The target is an acyl carrier protein from Metakinetoplastina: MLRVAPRAAVVLAASHRCYADHSESATRSGQYLLNKDDVLTRVLEVVKNFEKVDAAKVTPESHFINDLGLDSLDVVEVVMALEQEFILDIPDHDAEKIQSIQDAVEYIAQNPMSK

The starting design is a helical minibinder of 94 residues: SAEEAYRAEMQANNRMSELIGVQMRALIRNIREAQAAGDRAAVREYQNQFDVFYRRARVFFDDFAAAVQLPADRRQLEEYVREFERLYREYRGL

Here is the predicted structure of the unmutated complex.
């Protein structure tokens, strides 16, 4: 029997350096919201760390399935990795709508619970 | 610690199981909508996505089952697997 650890759990255990880094600036009027450019950078890094993803093909507009070649389970893994990166519980209705880098950034940046 | 690592793995597996259900329900909804619209190409595309997803999700649940050490976690896994199998039967009935 082949045993494969859940990929999302293994990835997060190995790559938590982002939480150690000091964020220097919050220039938005709502100081409890993350900077959208910082969100984009962090989302890109999460997605680029997936084994299947060619990091050179990742853009702020990349569609997970159509542009990056992920399948529907890979998208589930991406959403879960984003939840762990930003310390979020994404409601089911919103999670199903996240299909691209842009979708993720828009949701996360407007969510006041994002960390 | 080994206890902390185990708990973290179970929490991650639980969340993955929940999101698998979300995606299965979304695919089933997409198939129903495509059928209602008479869009046979879309039906085939979503069915292909579902079939690939189902096979990969089965592997995940087998791995989750192998990792479970405590009875409470096994009961939770069994609930996830029951819903997963129910959704597959719903898909097969389309």
């Amino acid at each position: 029997m082949l045993r494969v650890a859940p990929r999302a759990a293994v990835v997060l255990a190995a790559s938590h350096r982002c939480y150690a880094d000091h964020s220097e600036s919050a220039t938005r009027s709502g100081q409890y919201l993350l900077n959208k450019d910082d969100v984009l950078t962090r989302v890109l890094e999460v997605v680029k760390n997936f084994e299947k993803v060619d990091a050179a093909k990742v853009t702020p507009e990349s569609h997970f399935i159509n542009d990056l070649g992920l399948d529907s389970l890979d998208v589930v893994e991406v959403v879960m990795a984003l939840e762990q990166e930003f310390i979020l519980d994404i409601p089911d209705h919103d999670a199903e709508k996240i299909q691209s880098i842009q979708d993720a950034v828009e949701y996360i940046a407007q969510n006041p619970m994002s960390k | 610690s080994a206890e902390e690592a185990y708990r973290a793995e179970m929490q991650a597996n639980n969340r993955m199981s929940e999101l698998i259900g979300v995606q299965m329900r979304a695919l089933i909804r997409n198939i129903r909508e495509a059928q209602a619209a008479g869009d046979r190409a879309a039906v085939r595309e979503y069915q292909n996505q579902f079939d690939v997803f189902y096979r990969r999700a089965r592997v995940f649940f087998d791995d989750f089952a192998a990792a479970v050490q405590l009875p409470a976690d096994r009961r939770q896994l069994e609930e996830y697997v029951r819903e997963f199998e129910r959704l597959y039967r719903e898909y097969r009935g389309l």

The site centers on a helical stretch of the target where nonpolar L73, V76 and M80 lie among acidic D74, E77 and E83. The target's D71, D92 and E96 add more negative charge nearby. The binder meets this surface with its first two helices. Every structure and binding effect described here is computed, and none is measured. Each round makes swaps in the template, the best binder so far, and is judged against it.

## Round 1: R29K

R29, on the binder's first helix, forms a salt bridge with target E96. Shortening it to lysine is predicted to be neutral, and the template stays as it is. K29 only grazes E96, but binder R25 gains a salt bridge with target D92, which may offset the loss.

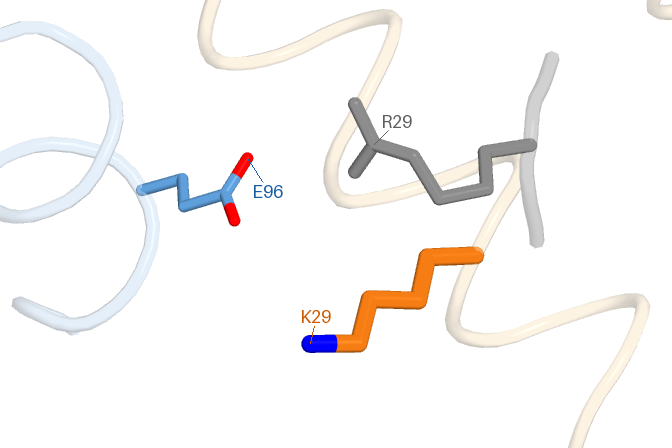
R29K beside target E96, with the old side chain gray, the new one orange and target residues blue. Throughout, dashed lines are the polar contacts of just the one model drawn; a bond that most other predictions lack is treated as absent in the text.

## Round 2: V22N

Binder V22, also on the first helix, rests against target D92. The swap to asparagine is predicted to weaken binding and is dropped. N22 still meets D92, while binder Q23 loses touch with target S72. Asparagine may pay to shed its water without gaining a hydrogen bond, and it generally suits helices poorly.

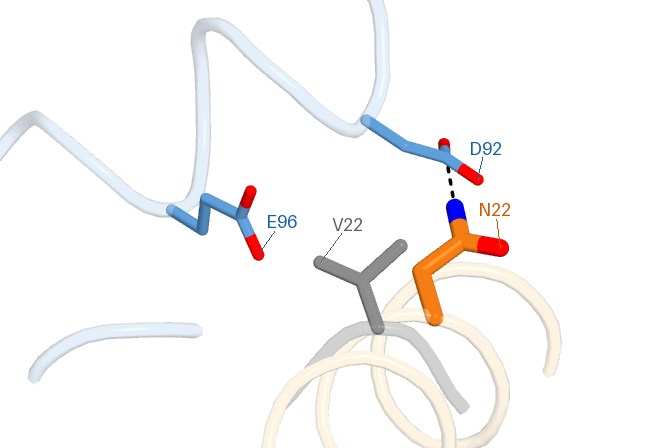
V22N with target D92 and E96.

## Round 3: L27K and R56Y

Binder L27 brushes target S72. R56, on the second helix, lies against target D71 and L73 and forms salt bridges with D71 and D74, though it also sits near the target's positive R7 and K52. The double variant is expected to be a much weaker binder and is set aside. It has no reliably modelled pose. Losing the salt bridges is a plausible cause, but this round cannot separate the swaps.

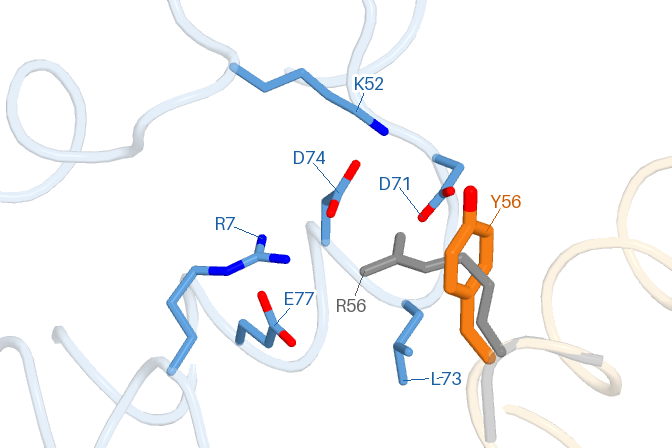
R56Y overlaid on the template's pose, with target residues including D71, L73 and D74.

## Round 4: F53Y

F53, on the binder's second helix, sits against target S72, L73 and V76. Adding a hydroxyl is predicted to be damaging, so phenylalanine stays. Y53 keeps S72 and L73 but loses V76, and binder Q23 slips away from S72. The polar group is probably hard to accommodate on this largely nonpolar patch.

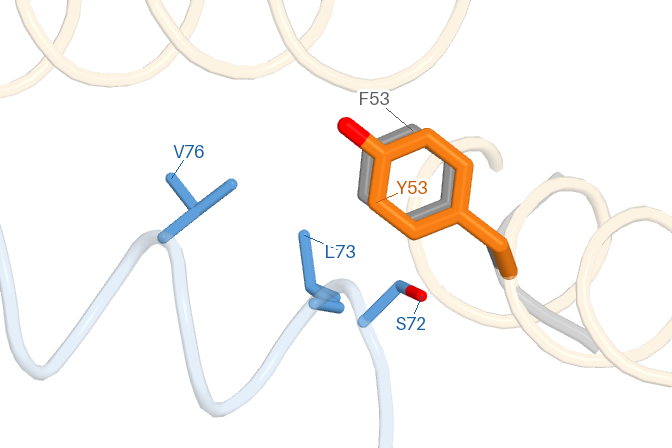
F53Y with target S72, L73 and V76.

## Round 5: L19Y

Binder L19 reaches from the first helix to target V76 and M80. Tyrosine here is predicted to weaken binding severely and is not kept. The complex can no longer be modelled with confidence. A large, rigid ring with a polar tip probably does not fit the nonpolar space that leucine fills.

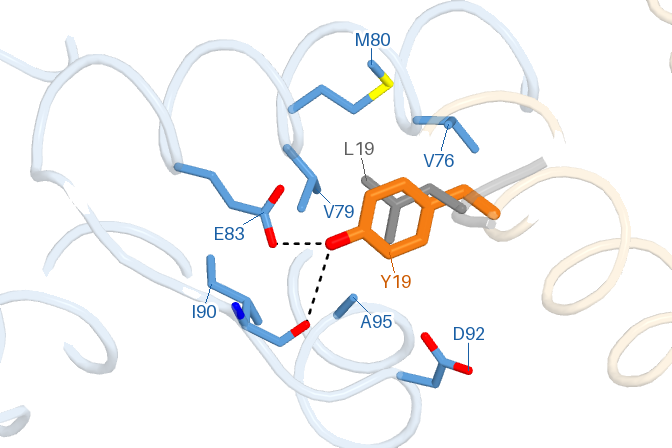
L19Y among target residues including V76, V79 and M80.

## Round 6: R15M and Q49L

Binder R15 lies along target M80, forms a salt bridge with E83 and donates a hydrogen bond to the backbone of I90. Q49, on the second helix, just reaches target S72. Together the swaps are predicted to be highly deleterious, and both are discarded. No dependable pose emerges. Methionine can replace neither of arginine's polar interactions, a likely cost, although L49 may contribute.

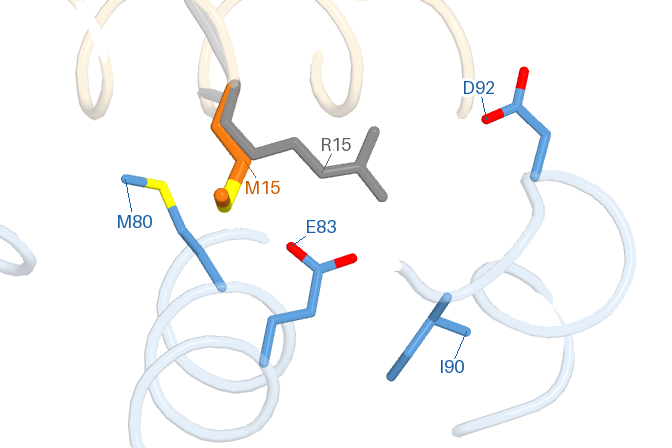
R15M overlaid on the template's pose, with target M80, E83, I90 and D92.

## Round 7: R15N and R56H

These swaps replace the binder arginines that pair with target E83 on one side of the site and D71 and D74 on the other. A much weaker binder is expected, and the template is unchanged. The placement of the variant is uncertain. Asparagine is short and neutral, and histidine is mostly uncharged at neutral pH, so both sets of salt bridges are probably lost.

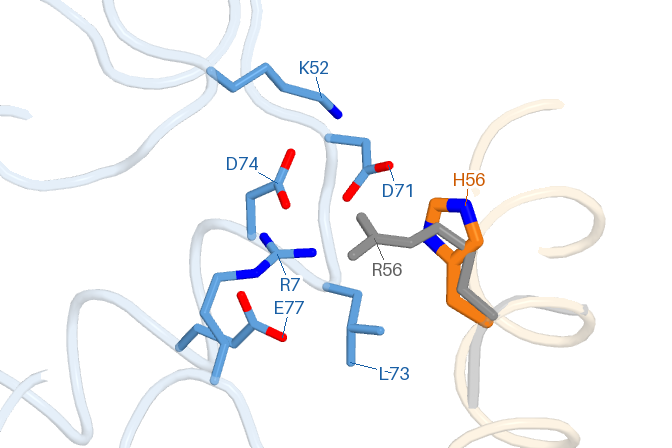
R56H overlaid on the template's pose, with target residues including D71, L73 and D74.

## Round 8: E45A

E45, on the binder's second helix, has no lasting contact with the target. Alanine is predicted to strengthen binding, and this variant becomes the template. A45 makes no lasting contact either, so contacts do not explain the gain. Removing a negative charge may ease the approach to an acidic surface, or alanine may steady the helix.

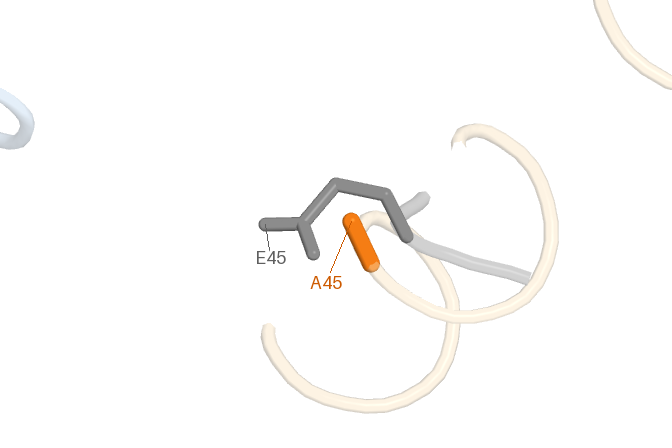
E45A, with no target residue near enough to be drawn.

## Round 9: V22K and R56H

In the current template, binder V22 touches both D92 and E96 of the target, and R56 still pairs with D71 and D74. The combination is predicted to be very damaging and is rejected. No trustworthy pose is found. Lysine might seem suited to its acidic neighbors, but its own effect cannot be read here. R56H, shared with round 7, is the likelier cause.

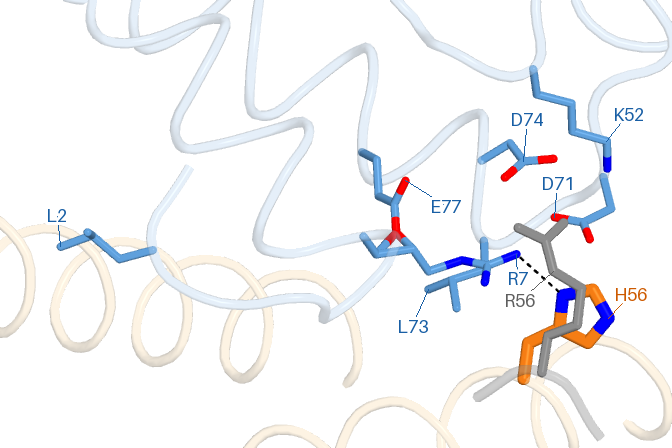
R56H with target residues including K52, D71, L73 and D74.

## Round 10: Q49E

Binder Q49 makes only glancing contact with target I65 and S72. Glutamate is predicted to be tolerated without improving on the template, which keeps glutamine. E49 settles against S72 and hydrogen-bonds to it, while binder V52 loses contact with target D71. The new bond may be offset by that loss or by the added negative charge.

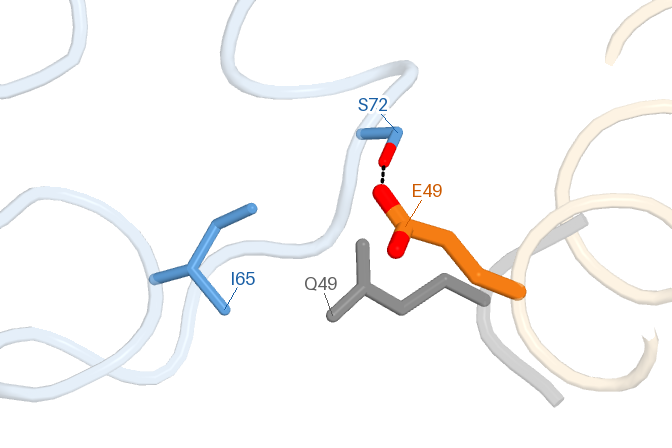
Q49E with target I65 and S72.

## Round 11: R15K and L27H

Binder R15 touches target M80, bonds to the I90 backbone and, in this template, forms salt bridges with E83 and D92. L27 skims target S72. The predicted effect of the pair is neutral, and neither is carried forward.

K15 preserves the M80, E83 and I90 interactions and trades D92 for target D89, while H27 hydrogen-bonds to S72. Binder Q23 loses target V76, and binder E18 comes close to the like charge of D92. Alongside rounds 6 and 7, this suggests that position 15 needs a long, positive side chain, though not necessarily arginine.

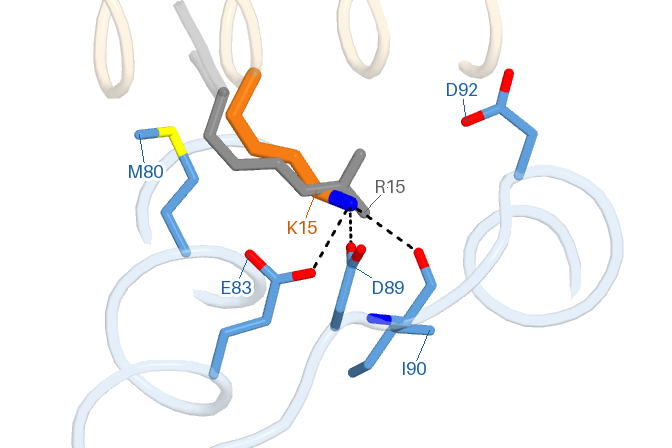
R15K with target M80, E83, D89, I90 and D92.

## Round 12: Q23K and F60Y

Binder Q23 lies against target S72 and V76 and hydrogen-bonds to S72. F60, on the second helix, grazes target A8. These swaps are predicted to weaken binding sharply and are left behind.

K23 has only faint contact with S72 and V76, and Y60 brushes target L73. Along the first helix, binder R15, L19 and V22 lose target D92, V79 and E96 respectively. A charge beside nonpolar V76 may unsettle that helix, but Y60 could share responsibility.

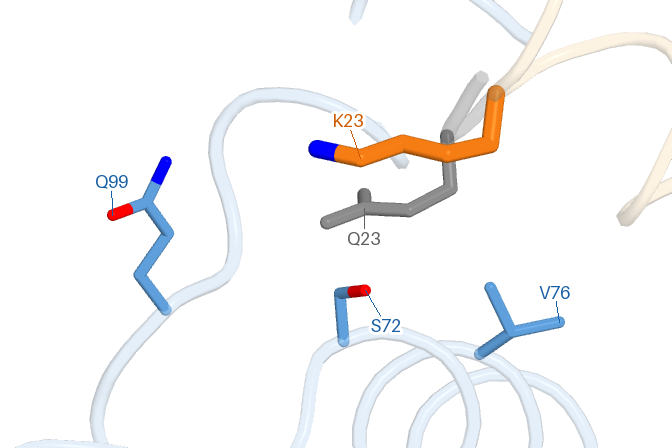
Q23K with target S72, V76 and Q99.

## Round 13: L27Q and F60M

Binder L27 and F60 have only marginal contacts, with target S72 and A8 respectively. Binding is predicted to be essentially unchanged by the swaps, so the template stands. Q27 hydrogen-bonds to S72, and M60 settles against target L73 as binder M16 loses it. The methionines may simply trade roles. As in rounds 10 and 11, a new bond to S72 comes with no net gain.

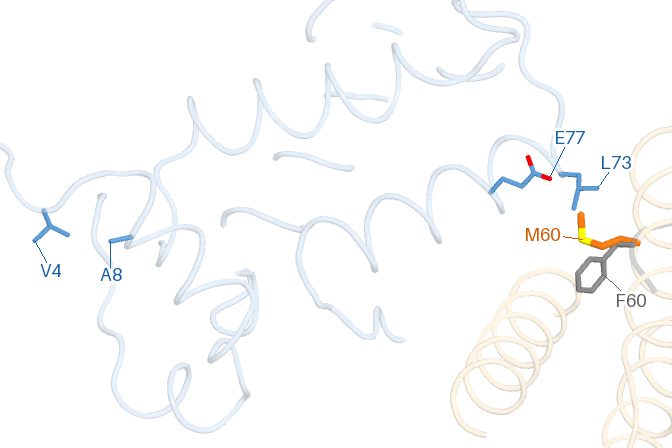
F60M with target V4, A8, L73 and E77.

## Round 14: R56Y

Binder R56, which touches target L73 and pairs with D71 and D74, is now swapped alone. Tyrosine is predicted to be strongly deleterious, and arginine remains.

Y56 touches target V4 and L73 but has no salt bridges. Binder M16 and I20 lose L73, and binder V52 loses D71. A new salt bridge from binder R25 to target D92 does not compensate. The arginine's charge pairing apparently outweighs any repulsion from target R7 and K52 and helps seat the surrounding residues. This swap could by itself account for the predicted loss in round 3.

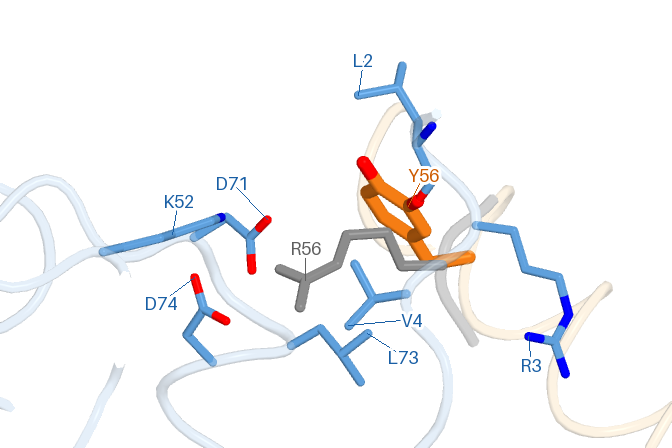
R56Y with target residues including V4, D71, L73 and D74.

## Round 15: Q49L and A57D

On the binder's second helix, Q49 lightly touches target I65 and S72, and A57 just reaches L73. The variant is expected to bind far more weakly and is not adopted. Its pose is too uncertain to read. Aspartate would place a negative charge beside nonpolar L73 on an already acidic target, a plausible penalty. However, Q49L also appears in round 6 and cannot be cleared.

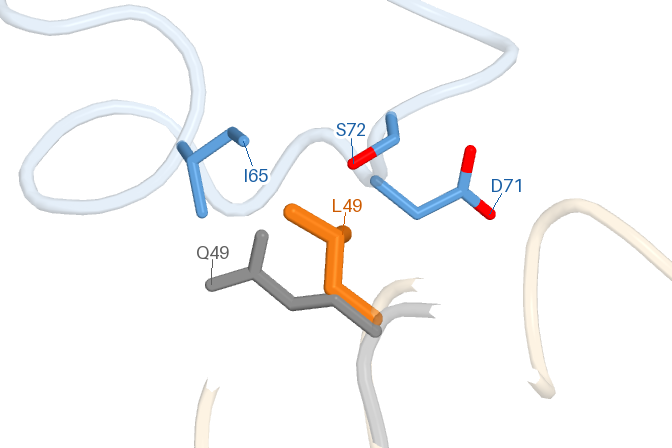
Q49L overlaid on the template's pose, with target I65, D71 and S72.

## Round 16: M16K and G93R

Binder M16 spreads across target L73, V76, E77 and M80. G93, near the end of the third helix, has no persistent contact. The pair is predicted to be advantageous, and both swaps enter the template.

K16 gives up V76 but keeps the other contacts and adds a salt bridge with E77. R93 stays clear of the target, and binder Q23 loses target S72. Lysine seems well matched to this border, with its carbon chain against nonpolar residues and its charged tip beside an acid. R93 may also help through overall charge, so neither swap can take sole credit.

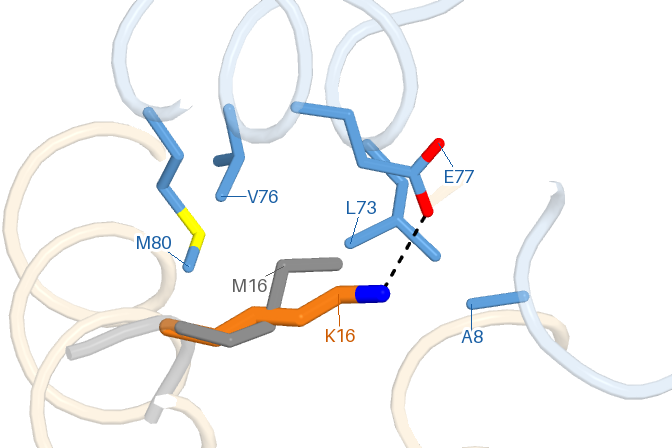
M16K with target residues including L73, V76, E77 and M80.

## The resulting design

The best design carries M16K, E45A and G93R: SAEEAYRAEMQANNRKSELIGVQMRALIRNIREAQAAGDRAAVRAYQNQFDVFYRRARVFFDDFAAAVQLPADRRQLEEYVREFERLYREYRRL

It is predicted to bind much more strongly than the starting design, with a confidently modelled interface.

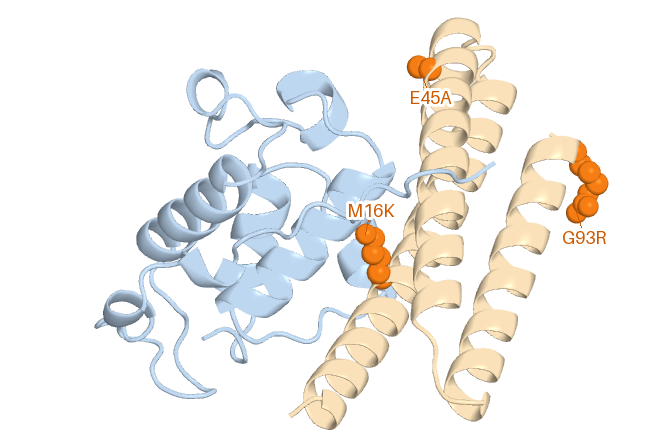
The final complex, with the target pale blue, the binder pale orange and the side chains that differ from the start as orange spheres.

## What this target wants

The predictions favor a nonpolar center bordered by long, positive side chains. Binder L19, I20 and F53 cover the target's patch of L73, V76, V79 and M80. Leucine at 19 and phenylalanine at 53 are each preferred to tyrosine, and valine at 22 to asparagine.

At the border, the models favor arginine at binder position 56 for target D71 and D74. Grouped swaps also point to arginine or lysine at 15 for target E83 and the I90 backbone, and lysine at 16 for E77. Binder positions 27, 29 and 60 appear more forgiving, and extra hydrogen bonds to target S72 bring no evident benefit.

The changes to avoid are removing the charge at 56 or, probably, at 15, and putting tyrosine in the center. Lysine at 23, aspartate at 57 and leucine at 49 are suspect, though none is tested alone. All the retained swaps make the binder more positive, which plausibly suits this acidic site as long as the nonpolar center is preserved.